# Nanobody substitutions against a bacterial ArsR-family regulator

The binder, a nanobody, covered a surface of a bacterial ArsR-family transcriptional regulator formed by two helical stretches, a short piece of strand and an acidic loop. All structures and outcomes came from a prediction model rather than from measurement, and may not reflect real binding.

Target sequence: MDAQHDNDFYREGAAKAAQWLRALANEHRLLVLCLLLEADEMSVGELQARIALSQSALSQHLARMREEGLIAFRREAQTLYYRIEHPEVARLMATLKTLFCPDKPPEETA

Starting binder sequence: QVKLEESGGGLVQAGRSLRLSCAASEHDFILYNMGWFRQAPGKERESVAVIRAIFGRASYADSVKGRFTISRDNAKKTLYLQMNSLKPEDTAVYYCAARLVGYGGPWSWGQGTQVTVSS

Predicted starting complex, target first:
């Protein structure tokens, strides 16, 4: 690659990374991702039961995350079910877990 | 497509234990939800245990809670099922299964391993 293509490559990568980091830089949006990793998909009501936000505030976060490509939804009747759109978001969450949530007890030992 | 290979099945007396293993040929193993399913003759395939990607939360069918333990070793790309206090009703073909996080489609399956529990 010549120097111009190298510079363009770094600029495009840095812009995308900054976009994702801004979308992740919020406690509530990080919690949404954790919940979706544990449940495959969740409705707004199911998410709201687990997150201390009004429905309108939660909906704004979900819209922001969808616009940035972090989550997607499917419609079933009048209900939207959200899921992680890009699997590499899970790898980012794994790194954050290692840094800030080290070992936890096994959760479903009977 | 994830390639899965089960091992550890066989014939065992009721009350005894078996440990199943599943080797995965997937570089991104950590990104997969993993599970064990089983199918007895004349019955539909049913979920036995699932262990989630990333945080490792495990869930179990009611019929196996307290007796079976699912675990994974991400470094070895291997899924396990420890089956204790086996009962004749546990007799089935056991399948390893994998599904990429965020994937809305069906599980990928191994070929299965037979577990037969004699009374």
């Amino acid at each position: 690659m010549d120097a111009q293509h190298d510079n363009d490559f770094y600029r495009e990568g840095a812009a995308k990374a900054a976009q994702w980091l801004r979308a992740l830089a919020n406690e509530h949006r990080l919690l949404v991702l954790c919940l979706l990793l544990e449940a495959d998909e969740m409705s707004v009501g199911e998410l709201q039961a687990r997150i201390a936000l009004s429905q309108s505030a939660l909906s704004q976060h979900l819209a922001r995350m969808r616009e940035e490509g972090l989550i997607a939804f499917r419609r079933e009747a009048q209900t939207l079910y959200y899921r992680i759109e890009h699997p590499e978001v899970a790898r980012l969450m794994a790194t954050l877990k290692t840094l800030f949530c080290p070992d936890k007890p096994p959760e479903e030992t009977a | 497509q994830v390639k899965l290979e089960e091992s550890g099945g066989g014939l065992v007396q009721a009350g005894r234990s078996l440990r199943l293993s599943c080797a995965a040929s997937e570089h991104d193993f950590i990104l997969y939800n993993m599970g064990w399913f089983r199918q007895a003759p004349g019955k539909e395939r049913e979920s036995v245990a699932v262990i989630r990607a990333i945080f490792g939360r495990a869930s179990y069918a009611d019929s196996v809670k307290g007796r079976f333990t699912i675990s994974r070793d991400n470094a070895k790309k291997t899924l396990y099922l420890q089956m204790n206090s086996l009962k004749p009703e546990d007799t089935a073909v056991y399948y390893c299964a994998a599904r990429l996080v965020g994937y809305g489609g069906p599980w990928s399956w191994g070929q299965g391993t037979q577990v037969t529990v004699s009374s």

Numbering ran sequentially along each chain, not by an antibody scheme. Every substitution was made in the binder, within its CDR loops. Each trial was built on and compared with the reference, the best design up to that point.

## Trial 1: Arg52→Pro and Gly102→Ser

Computed against the reference, Arg52→Pro with Gly102→Ser was strongly negative for binding. In CDR2, Arg52 had formed a salt bridge with target Asp40 and hydrogen bonds to the backbone of Leu37 and Glu38, which proline cannot supply. Gly102 in CDR3 had only grazed the target. The variant could not be placed reliably, and the two effects were not separable.

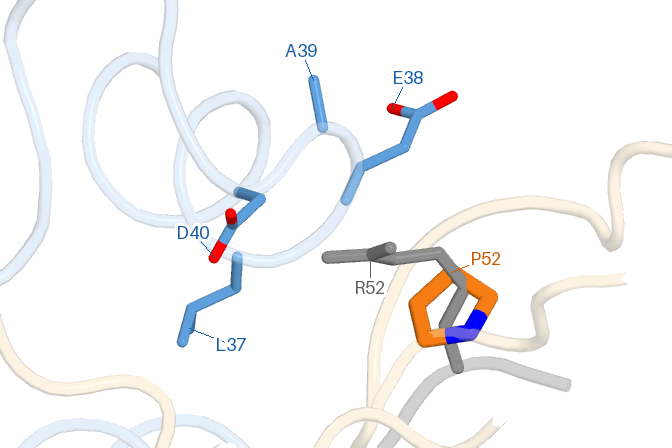
Arg52→Pro near target Leu37, Glu38 and Asp40, with the old side chain gray, the new one orange and target residues blue. Here and below, any dashes link polar atoms that lie close in one sampled model; the discussion ignores those that don't recur across predictions.

## Trial 2: Leu31→Trp and Leu100→Ile

Carrying Leu31→Trp and Leu100→Ile, the modelled complex appeared much less stable than the reference. Leu31 in CDR1 had rested on target Ala90 and Arg91, and Leu100 in CDR3 on target Pro87. No dependable pose emerged. Either the bulky indole or the altered branching could have spoiled the fit.

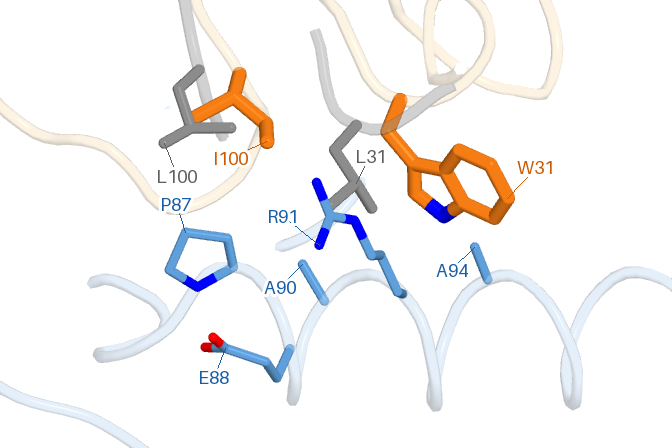
Leu31→Trp and Leu100→Ile beside target Pro87, Ala90 and Arg91.

## Trial 3: Leu100→Asn

Relative to the reference, Leu100→Asn made the nanobody a much poorer predicted binder. Its position on the target became uncertain. A polar amide was probably a weak replacement for leucine against the nonpolar ring of target Pro87.

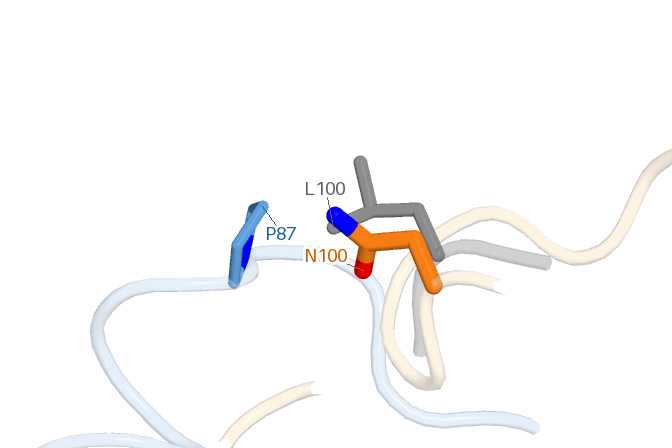
Leu100→Asn next to target Pro87.

## Trial 4: Val101→Glu

For Val101→Glu, the model expected binding to fall. Val101 in CDR3 had packed against target Leu37 and Ala90. The variant had no well-defined pose, but burying a carboxylate against these nonpolar residues would likely have been costly.

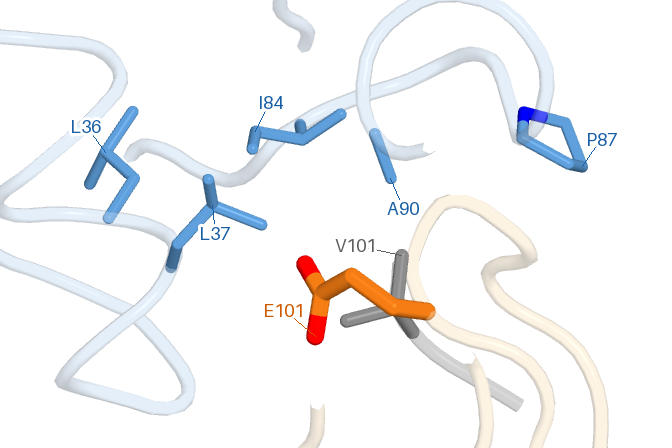
Val101→Glu among target Leu37, Ile84 and Ala90.

## Trial 5: Phe55→Leu

Computed against the reference, Phe55→Leu was sharply negative for binding. The CDR2 phenylalanine had lain against target Cys34, Leu37 and Lys97, whereas the leucine variant was not docked with confidence. Hydrophobicity alone seemed insufficient without the broad, flat ring.

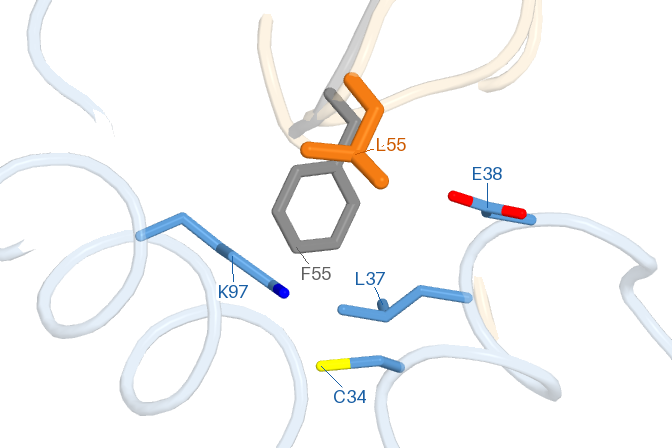
Phe55→Leu near target Cys34, Leu37 and Lys97.

## Trial 6: Tyr103→Ser

With Tyr103→Ser, the predicted complex appeared less stable than the reference. Tyr103 had made no consistent target contact and the variant gave no reliable pose, so contacts did not explain the result. The tyrosine may have supported the shape of CDR3.

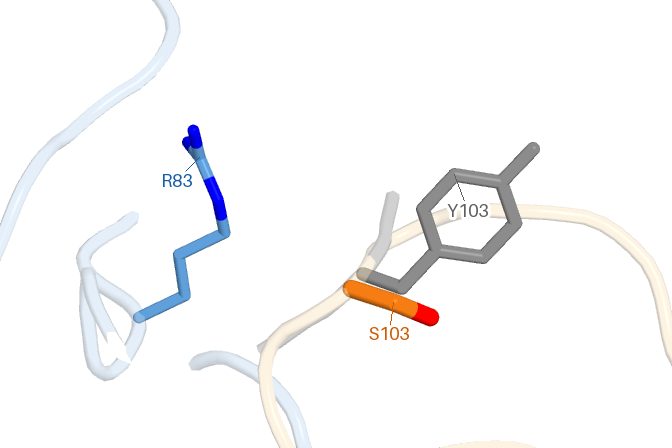
Tyr103→Ser with target Arg83.

## Trial 7: Leu31→Trp and Gly104→Pro

Relative to the reference, Leu31→Trp with Gly104→Pro gave a far poorer predicted binder. The model settled on no clear arrangement. Tryptophan may have crowded target Ala90 and Arg91, while proline may have constrained CDR3 where glycine had only brushed target Arg83.

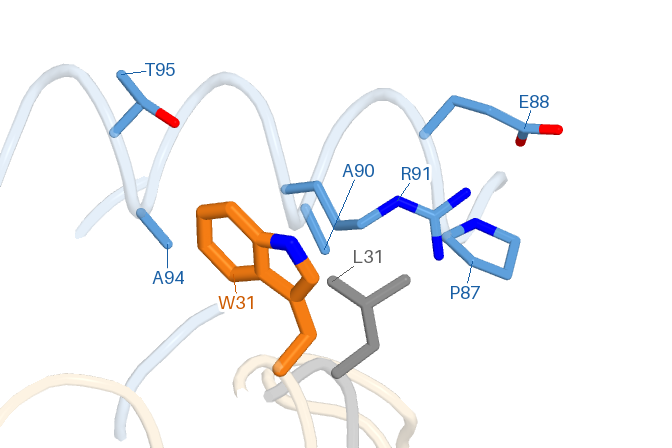
Leu31→Trp beside target Ala90, Arg91 and Ala94.

## Trial 8: Gly104→Arg

For Gly104→Arg, the model expected binding to rise. Where glycine had scarcely reached target Arg83, the new side chain packed against both Arg74 and Arg83. The added contact apparently outweighed repulsion between the like charges. This design became the reference.

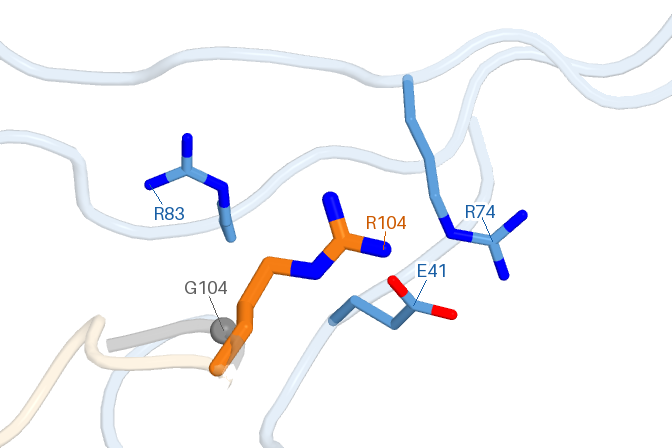
Gly104→Arg near target Glu41, Arg74 and Arg83.

## Trial 9: Leu31→Tyr

Computed against the reference, Leu31→Tyr was strongly negative for binding. Leucine's packing on target Ala90 and Arg91 gave way to an uncertain pose. This lone substitution suggested that a large aromatic fitted poorly against the helix, consistent with both tryptophan trials.

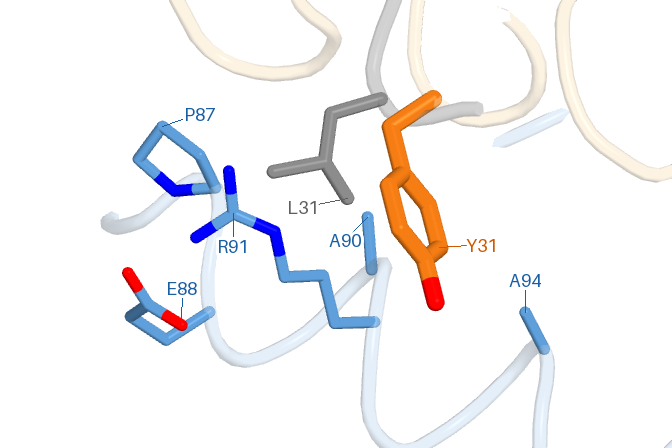
Leu31→Tyr beside target Pro87, Ala90 and Arg91.

## Trial 10: Ile54→Val and Ala58→Thr

Carrying Ile54→Val and Ala58→Thr, the modelled complex appeared more stable than the reference. In CDR2, valine kept isoleucine's contacts with target Leu37, Ala90 and Ala94 and added Met93. Residue 58 only skimmed the target's acidic tail before and after. The smaller valine may have seated the loop more closely, although neither change was tested alone. Both were carried forward.

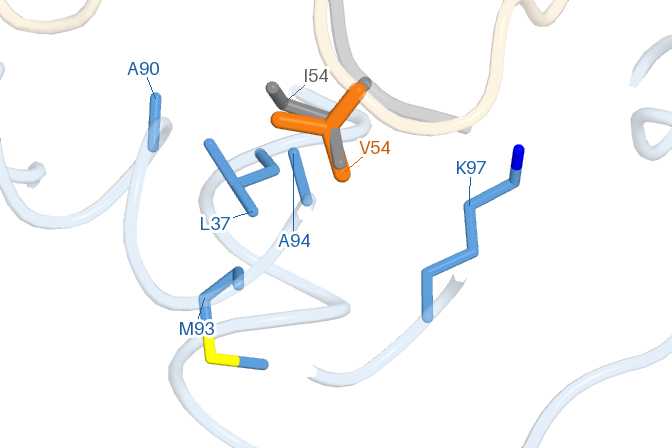
Ile54→Val among target Leu37, Ala90, Met93 and Ala94.

## Trial 11: Leu31→Tyr and Val101→Met

Relative to the reference, Leu31→Tyr with Val101→Met made a much poorer predicted binder. Leu31 had contacted target Pro87, Ala90 and Arg91, and Val101 had contacted target Leu37, Ile84 and Ala90. No trustworthy placement remained. Tyr31 had already been unfavorable alone, so methionine's effect was unresolved.

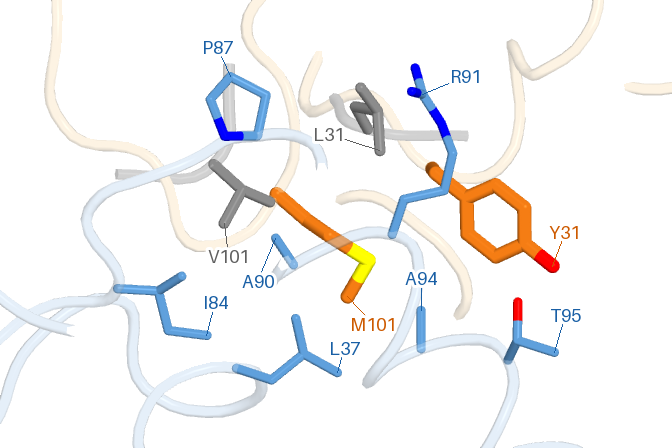
Val101→Met and Leu31→Tyr near target Leu37, Ile84, Ala90 and Arg91.

## Trial 12: Arg52→Thr

For Arg52→Thr, the model expected binding to fall. Threonine made only marginal contact with target Leu37 and Glu38. It lost the salt bridge to Asp40 and the hydrogen bonds to the backbone of Leu37, Glu38 and Ala39. This acidic site appeared to need arginine's reach and charge.

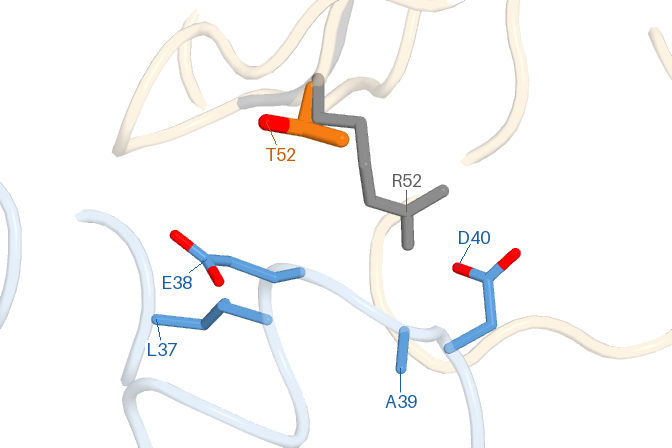
Arg52→Thr near target Leu37, Glu38, Ala39 and Asp40.

## Trial 13: Ile30→Val and Leu100→Tyr

Computed against the reference, Ile30→Val with Leu100→Tyr was heavily negative for binding. Shortening residue 30 in CDR1 removed its packing on target Arg91. Tyr100 stayed on target Pro87 and gained a hydrogen bond to Glu88, but the pose shifted, and binder Val101 left target Leu37 and Ile84. The new bond apparently did not offset the lost packing.

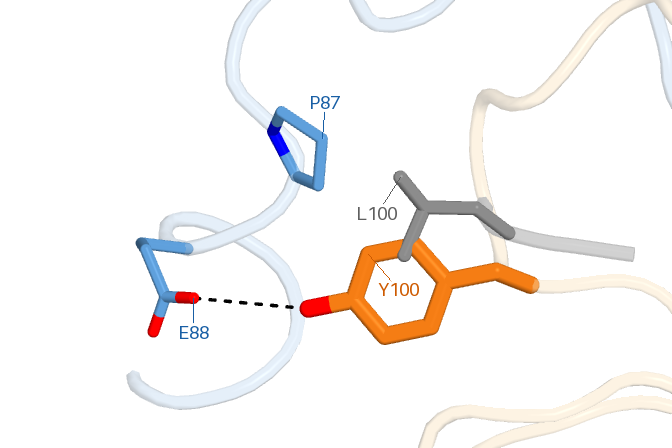
Leu100→Tyr next to target Pro87 and Glu88.

## Trial 14: Val54→Ile and Phe55→Leu

With Val54→Ile and Phe55→Leu, the predicted complex appeared far less stable than the reference. Restoring isoleucine lost the contact with target Met93. Leu55 touched the same target residues as phenylalanine (Cys34, Leu37, Glu38 and Lys97), but perhaps covered them less fully. The result agreed with the earlier loss from Phe55→Leu alone.

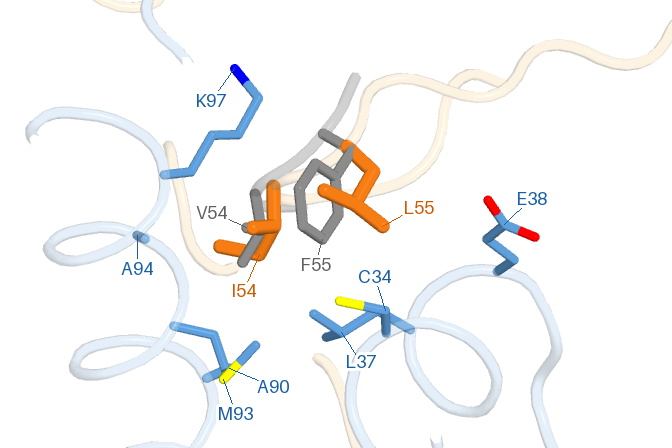
Val54→Ile and Phe55→Leu near target Cys34, Leu37, Met93 and Lys97.

## Trial 15: Ser59→Ala and Val101→Ala

Relative to the reference, Ser59→Ala with Val101→Ala yielded a much poorer predicted binder. The binding geometry was left undetermined. Ser59 in CDR2 had no persistent target contact, so trimming Val101 away from target Leu37, Ile84 and Ala90 was the likelier cause, though it was not isolated.

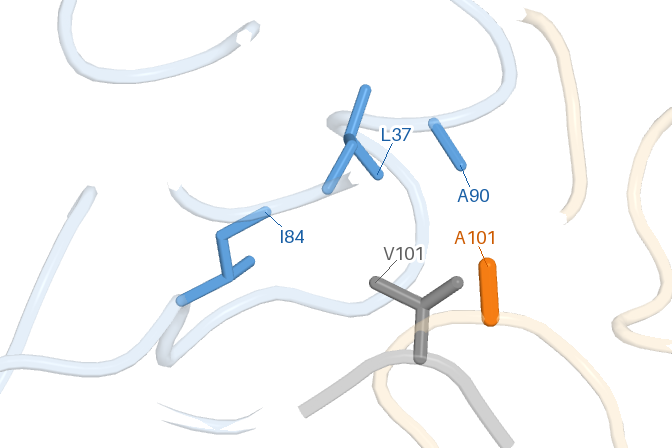
Val101→Ala among target Leu37, Ile84 and Ala90.

## Trial 16: Leu31→Ile and Arg104→Leu

For Leu31→Ile with Arg104→Leu, the model expected binding to rise. Isoleucine preserved the packing on target Pro87, Ala90 and Arg91. Leu104 kept contact with target Arg83, added packing on Asp40 and removed the like-charge pairing. Relief of that repulsion was a plausible contributor, but the gain belonged to the pair, and both were retained.

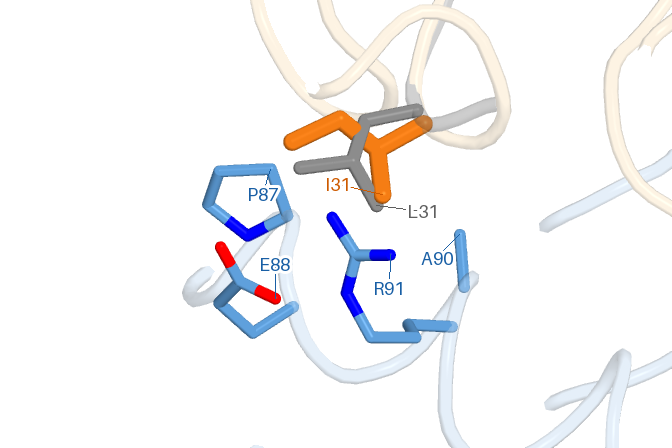
Leu31→Ile beside target Pro87, Ala90 and Arg91.

## The resulting design

The design from trial 16 was the best overall. It differed from the start by Leu31→Ile, Ile54→Val, Ala58→Thr and Gly104→Leu and was predicted to bind far better, with moderate confidence in its interface.

Final binder sequence: QVKLEESGGGLVQAGRSLRLSCAASEHDFIIYNMGWFRQAPGKERESVAVIRAVFGRTSYADSVKGRFTISRDNAKKTLYLQMNSLKPEDTAVYYCAARLVGYLGPWSWGQGTQVTVSS

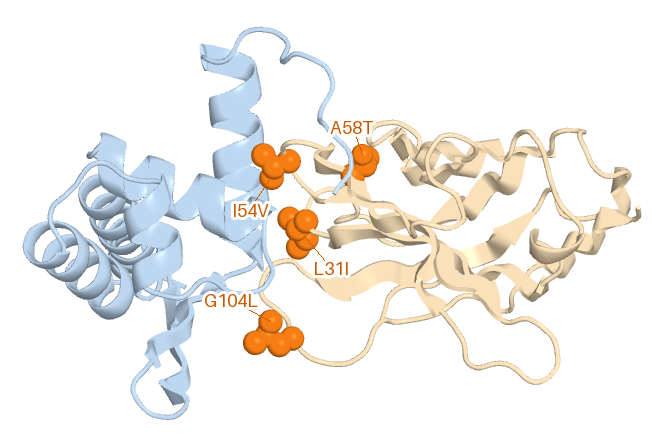
The whole final complex, with the target pale blue, the binder pale orange and side chains differing from the start as orange spheres.

## What the predictions favored on this target

The predictions favored closely fitted nonpolar side chains over the target patch around Leu37, Pro87 and Ala90. These were a compact aliphatic residue at binder position 31, valines at 54 and 101, and leucine at 100, with an aromatic ring at 55 reaching target Cys34 and Lys97. At 104, a side chain able to pack on target Arg83 was preferred to glycine, and the best design used an uncharged one.

Complementary charges bordered this patch. Binder Arg52 engaged target Asp40 and the nearby backbone. Further salt bridges, never tested by substitution, joined binder Arg57, Arg99 and Asp28 to target Glu38, Asp40 and Arg91, respectively.

The predictions argued against large aromatics at binder position 31, a polar amide at 100, a negative charge at 101, and smaller replacements for Arg52, Phe55 or Tyr103, even though that tyrosine had no steady target contact.